# Side-chain replacements in a minibinder against a nucleotidyltransferase domain protein

The target was the polymerase beta nucleotidyltransferase domain-containing protein from Candidatus Ratteibacteria.

Target sequence: MKEKERELLEELKIAFAKERDIIALYLFGSATTNLFSTHSDIDLAILLEEPFNYRRTLLLSAQASLILKKDNIDLLALNTTPLFLTYRILREGKLLFCQDEEILSNFVESILQQYFDFKPDLESYYQDFQYSFKKAYGNR

Starting minibinder: MSPSFRRYLENQLPMFERFMREYEEELPEIRASSDSEITRAERRYAERRLAFLEAFTQELKFLLRSQ

This is the structural model for those sequences.
């Protein structure tokens, strides 16, 4: 990771940590998962305090793009992300900060429980879901 | 597909369809907003999320219909 990118990521962490409704921020990307893009180094995921609307995610995604000086930033709200992708992000992503460990812990526990309940089904259909996500997502 | 996983997907589809409708309702205003760095970023994000939701819901509907 370039020194400039590390500095901008630190600025993002500081800015987002001021937003009380951002429970957690994760970094993930092609180096962490191959589901999103072979050309993107930075993808972000947040866990938002409930209730929230998706306009909040629009605002936060735009702010992240401006701070990182990149037009091609993806920001996902874990609250509304499909189960298999959420599990991959929680397992393989790098937690940048967490502002409420009880909320995050309860969320992670819920995701793990659901994932393992449905693991055989997910493994059966995983490539179809992964392909559709990569196709829709990787066309940026 | 197990019956419990099918029920899970059946419960998930309306939620994703609601998110898709919310983006569709907001998108004309987002597209018409004044041109600035932040509004361009918002438009890019909204367009990507809608494309994502359309692809995902289409896959879910296909899976549920074929069973």
């Amino acid at each position: 990771m370039k020194e400039k990118e590390r500095e901008l990521l630190e600025e993002l962490k500081i800015a987002f940590a001021k937003e009380r409704d951002i429970i957690a921020l994760y970094l993930f990307g092609s180096a962490t998962t191959n589901l999103f893009s072979t050309h993107s180094d930075i993808d972000l995921a947040i866990l938002l305090e409930e209730p929230f609307n998706y306009r909040r995610t629009l605002l936060l995604s735009a702010q992240a793009s401006l701070i990182l000086k990149k037009d091609n930033i993806d920001l996902l709200a874990l609250n509304t992300t499909p189960l298999f992708l959420t599990y991959r992000i929680l397992r393989e992503g790098k937690l940048l900060f967490c502002q409420d460990e009880e909320i995050l812990s309860n969320f992670v526990e819920s995701i793990l429980q659901q994932y393992f309940d449905f693991k055989p089904d997910l493994e059966s259909y995983y490539q179809d879901f992964q392909y559709s996500f990569k196709k829709a997502y990787g066309n940026r | 597909m197990s019956p419990s996983f099918r029920r899970y997907l059946e419960n998930q589809l309306p939620m994703f369809e609601r998110f898709m409708r919310e983006y569709e309702e907001e998108l004309p205003e987002i597209r018409a907003s004044s041109d600035s760095e932040i509004t361009r970023a918002e438009r890019r994000y909204a367009e990507r999320r809608l494309a994502f939701l359309e692809a995902f819901t289409q896959e879910l509907k296909f899976l549920l219909r074929s069973q």

All structures and outcomes described here were predicted by computation rather than measured.

1. S4F/F16H/E29K probably impaired binding relative to the starting design, according to the prediction. In the binder's first helix, Ser4 had grazed target Phe118, Phe16 had rested on target Pro82, and Glu29 had formed a salt bridge with target Arg55. Lysine may have repelled that arginine, but the variant could not be placed reliably on the target, so the cause remained unresolved.

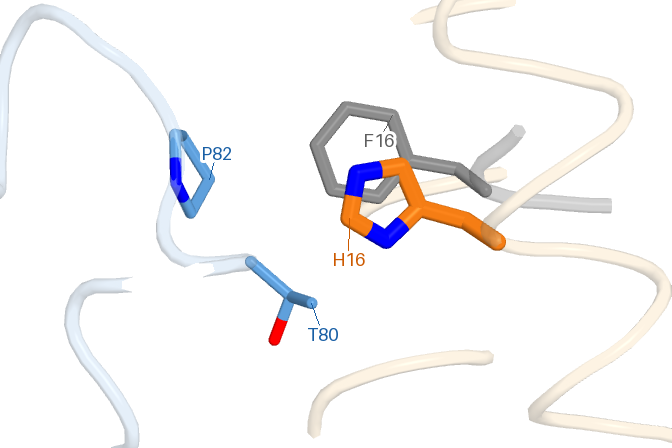
F16H beside target Thr80 and Pro82, with the old side chain gray, the new one orange and target residues blue. Throughout, dashed lines are the polar contacts of just the one model drawn; the text follows the consensus of the predictions, so the two can differ.

2. Y8Q/E26I/L63K left predicted affinity diminished versus the starting design. Binder Tyr8 had lain against target Leu83 and Phe118, Glu26 against target Tyr54 and Arg55, and Leu63 against target Tyr125. No dependable complex emerged. Making two packing side chains more polar and removing a salt bridge to the arginine could each have contributed.

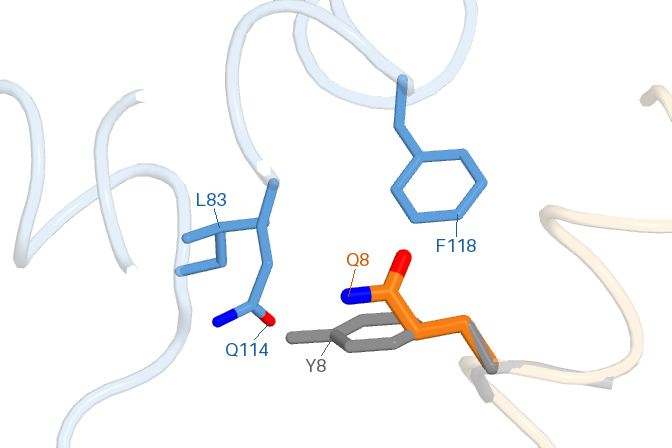
Y8Q with target Leu83, Gln114 and Phe118.

3. Predicted affinity increased greatly following E42M/L53F/F56Y, and this variant became the best design so far. In the binder's second helix, Met42 packed against target Leu58, which glutamate had only brushed, and Phe53 lightly touched target Thr80. Tyr56 kept contact with target Pro82 and Phe129 and added Phe133. Better nonpolar coverage plausibly outweighed the lost salt bridge between binder Arg48 and target Asp74, although no single replacement could be credited.

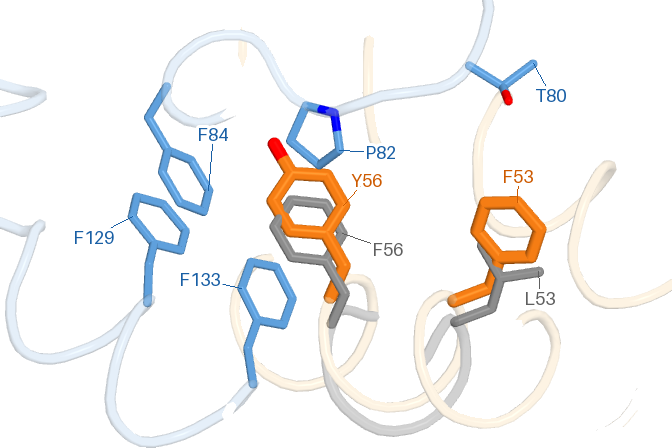
F56Y and L53F with target Thr80, Pro82, Phe129 and Phe133.

4. F5H/M42L/F52V was predicted to impair binding severely against the best design so far, and gave no trustworthy bound structure. Binder Phe5 had contacted target Phe118, Asp121, Leu122 and Tyr125, while binder Phe52 had occupied a target patch including Pro82, Phe133 and Tyr137. Polar histidine and small valine may have suited these largely hydrophobic surfaces poorly, though replacing Met42 beside target Leu58 could also have mattered.

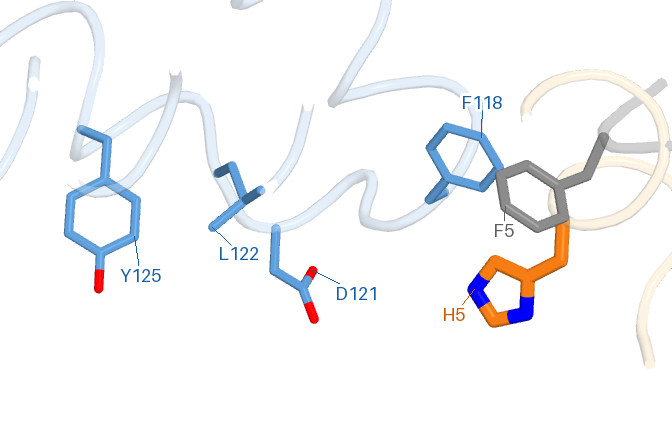
F5H with target Phe118, Asp121, Leu122 and Tyr125.

5. E22M/E37I/R48E left modelled affinity greatly diminished, again without a reliable placement. Binder Glu22 had touched target Tyr54, Glu37 had touched target Leu66, and Arg48 had hydrogen-bonded to the backbone of target Ile73. Reversing the charge at position 48, near target Asp71 and Asp74, was a plausible but unisolated cause.

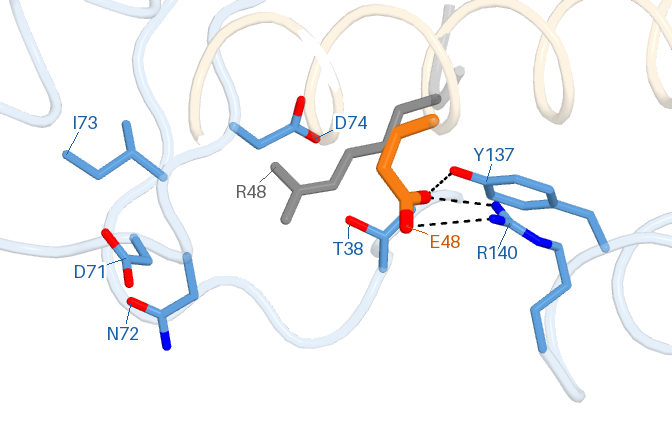
R48E with target Asp71, Asn72, Ile73 and Asp74.

6. Computed affinity was roughly maintained following Y23M, which was not carried forward. In the first helix, Met23 still met target Tyr54 and exchanged a hydrogen bond to target Thr57 for packing against Leu58. Binder Arg48 also regained its salt bridge, so the gains may have balanced the losses.

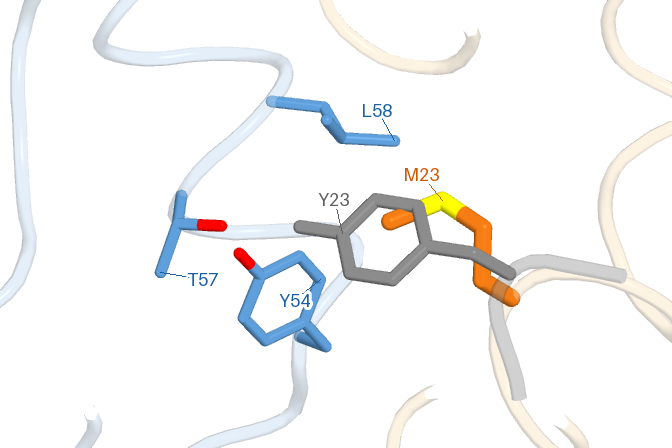
Y23M with target Tyr54, Thr57 and Leu58.

7. F16S/E37R/Y56W probably made little difference to binding as modelled, and was not kept. Binder Ser16 gave up phenylalanine's contacts with target Thr80 and Pro82, whereas Arg37 added a salt bridge to target Asp71. Trp56 covered the same target residues as tyrosine. The replacements may have been individually mild or mutually offsetting.

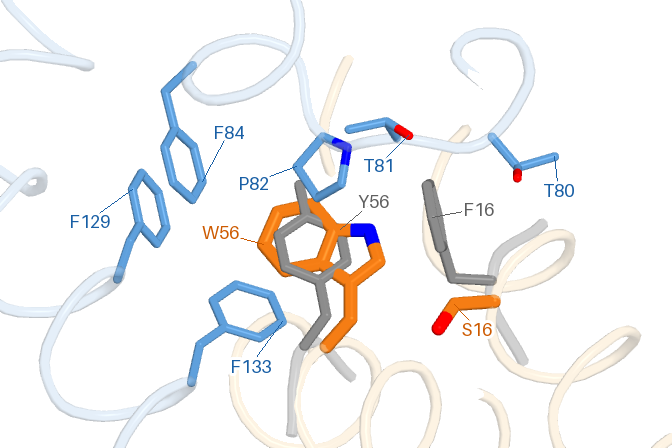
Y56W and F16S with target Thr80, Pro82, Phe129 and Phe133.

8. S33E gave greatly improved predicted affinity over the best design so far and was adopted. Ser33, in the loop between the binder's helices, had made no lasting target contact. The longer, negatively charged glutamate formed a salt bridge with target Arg55, which likely drove the gain. Binder Glu26 also shifted from target Tyr54 to Arg55, and binder Phe19 gained contact with that tyrosine.

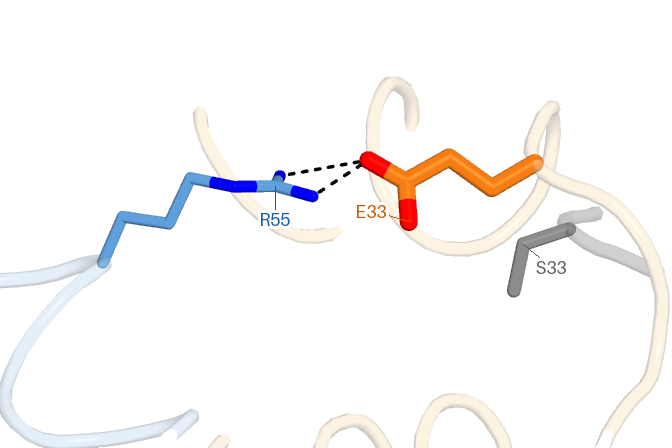
S33E with target Arg55, the earlier binder superimposed on the new pose.

9. Predicted affinity increased following F19H, which was also carried forward. In the first helix, His19 preserved phenylalanine's packing against target Tyr54 and Thr80 and added a hydrogen bond to the tyrosine. A ring with polar nitrogens appeared to suit these hydroxyl-bearing neighbors. Binder Gln67 also gained a hydrogen bond to target Tyr125.

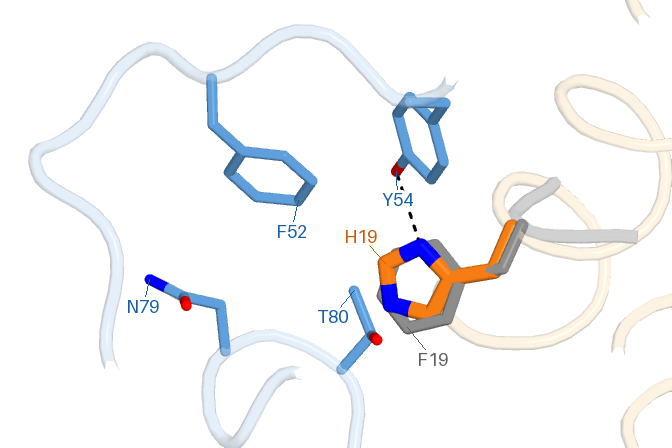
F19H with target Tyr54, Asn79 and Thr80.

10. R48K made no appreciable difference to predicted binding and was not adopted. In the second helix, Lys48 kept the salt bridge to target Asp74, lost the hydrogen bond to the target's Ile73 backbone, and reached target Tyr137. Conserving a long, positive side chain may have been sufficient.

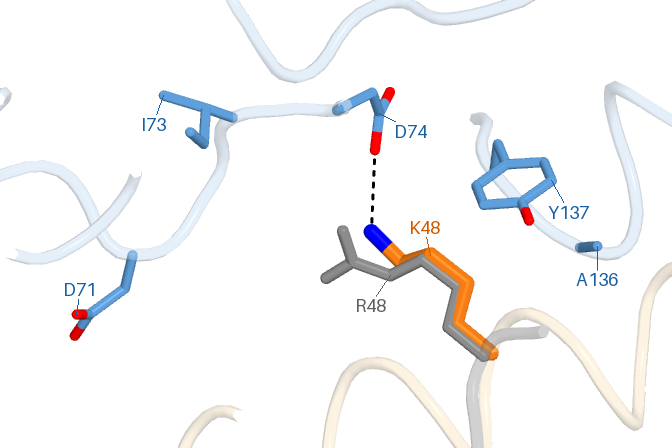
R48K with target Ile73, Asp74 and Tyr137.

11. With S2T, modelled affinity was retained, and the best design so far stood. Near the binder's amino terminus, Thr2 reproduced serine's backbone and side-chain hydrogen bonds to target Asp121. Its extra packing against that aspartate brought no evident benefit.

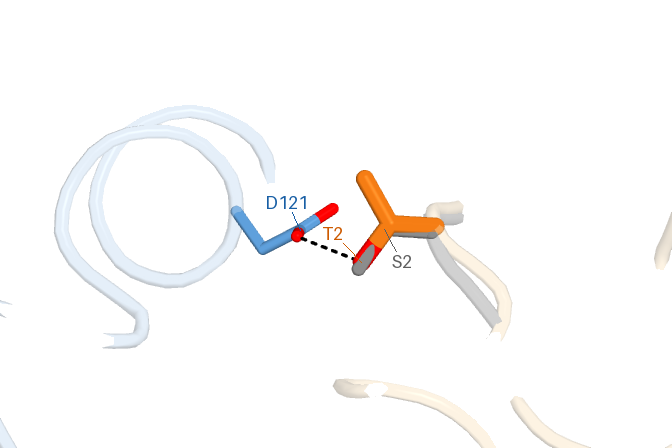
S2T with target Asp121.

12. Expected affinity was maintained following E22Q/R48K/E59S, and none of these replacements was kept. Binder Gln22 still leaned on target Tyr54, while Lys48 hydrogen-bonded to target Asn72 in place of Ile73 and Asp74. Ser59 removed a negative charge beside target Asp128 and hydrogen-bonded to target Ser132. Relief of that repulsion may have offset the lost salt bridge.

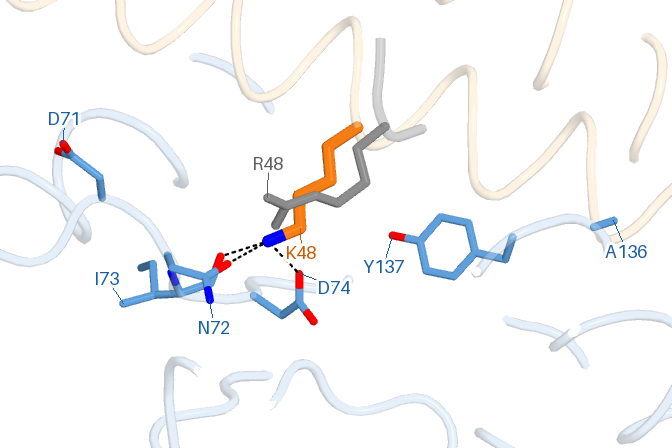
R48K with target Asn72, Ile73 and Asp74.

13. S2N probably left binding unchanged, by the prediction, and was not adopted. Binder Asn2 lost the hydrogen bonds to target Asp121 and only skimmed it, while binder Phe5 gained contact with target Tyr125. Those bonds therefore seemed dispensable, perhaps because water competes readily for polar groups near a chain end.

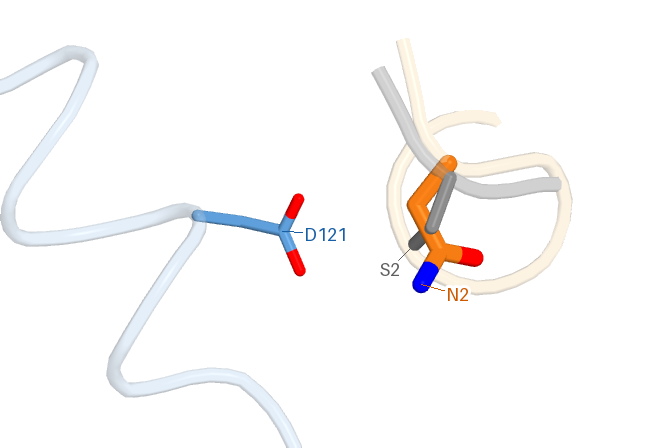
S2N with target Asp121.

14. F5T/Y23K/F52L left computed affinity far below that of the best design so far. Binder Thr5 hydrogen-bonded to target Asp121 but lost target Phe118, Leu122 and Phe129. Binder Leu52 held only target Phe133, losing Pro82, Ala136 and Tyr137, and binder Lys23 kept only target Tyr54. As in variant 4, the result suggested a need for large hydrophobic rings at positions 5 and 52, though neither was tested alone.

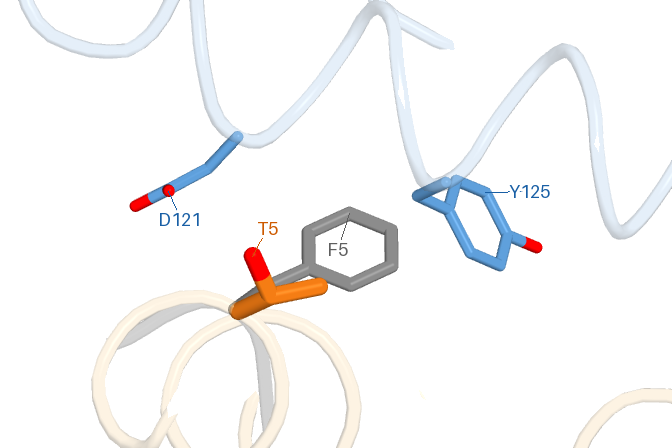
F5T with target Asp121 and Tyr125, the earlier binder superimposed on the new pose.

15. Predicted affinity decreased following I38Q. Early in the binder's second helix, Ile38 had nestled among target Leu59, Ala62, Gln63 and Leu66, whereas glutamine reached only Leu66. A polar amide presumably fitted this mostly nonpolar helical face less well than a branched hydrocarbon. Binder His19 also lost its contacts with target Tyr54.

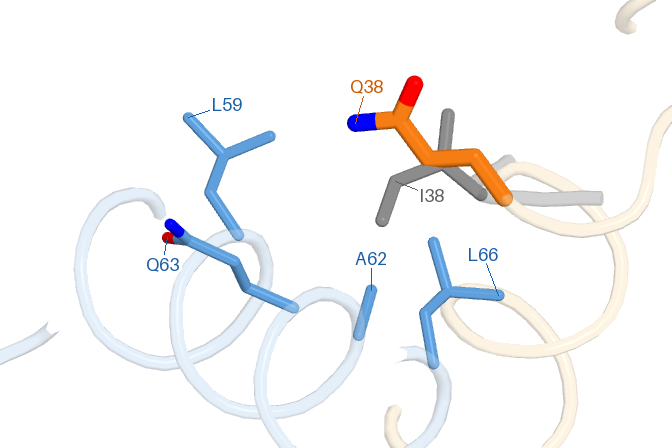
I38Q with target Leu59, Ala62, Gln63 and Leu66.

16. E33N/A41S/R48Y was predicted to impair binding severely. Binder Asn33 lost the salt bridge to target Arg55, and Tyr48 abandoned target Ile73 and Asp74 for Tyr137. Binder Ser41 traded packing against target Ala62 for a hydrogen bond to target Ser65. Variant 8 suggested that losing Glu33 contributed, but the shares of the three replacements could not be separated.

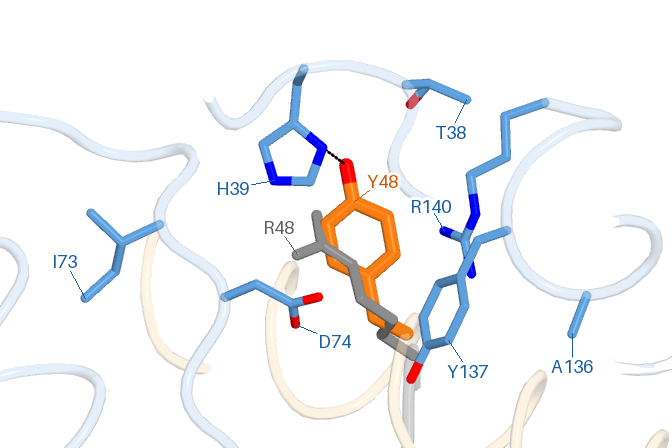
R48Y with target Ile73, Asp74 and Tyr137.

The best design overall was variant 9, which carried F19H/S33E/E42M/L53F/F56Y and was predicted to bind far better than the starting design, with a confidently modelled interface.

Final sequence: MSPSFRRYLENQLPMFERHMREYEEELPEIRAESDSEITRAMRRYAERRLAFFEAYTQELKFLLRSQ

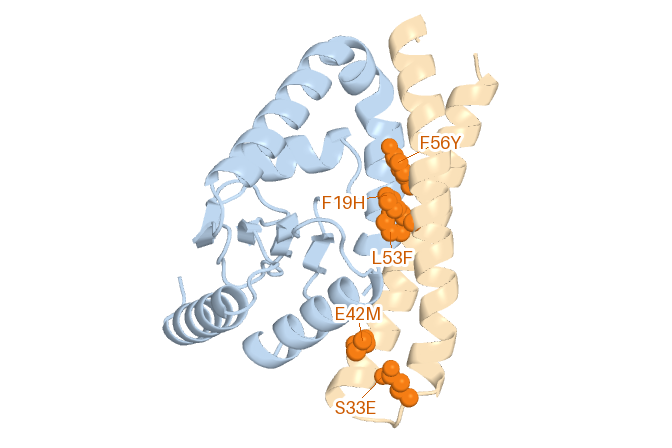
The final complex, with the target pale blue, the binder pale orange and side chains differing from the start as orange spheres.

The predictions favored a binder with broad hydrophobic coverage and a few well-placed polar groups. Aromatic rings at binder positions 5, 52 and 56 covered the target surface formed by Pro82, Phe118, Leu122, Phe129, Phe133 and Tyr137, while nonpolar Ile38 and Met42 covered the target helix from Leu58 to Leu66. The clearest individual gains came from a glutamate at position 33, facing target Arg55, and a hydrogen-bonding ring at position 19, facing target Tyr54. Binder Met42, Phe53 and Tyr56 were supported only as a group.

Binder position 48 accepted arginine or lysine near target Asp74, position 23 accepted tyrosine or methionine, and position 2 tolerated each small polar residue tried. The predictions disfavored polar glutamine at position 38. They also disfavored combinations that shrank the side chains at positions 5 and 52, removed the charge at 33 or the positive charge at 48, or replaced the glutamates at 26 or 29 near target Arg55.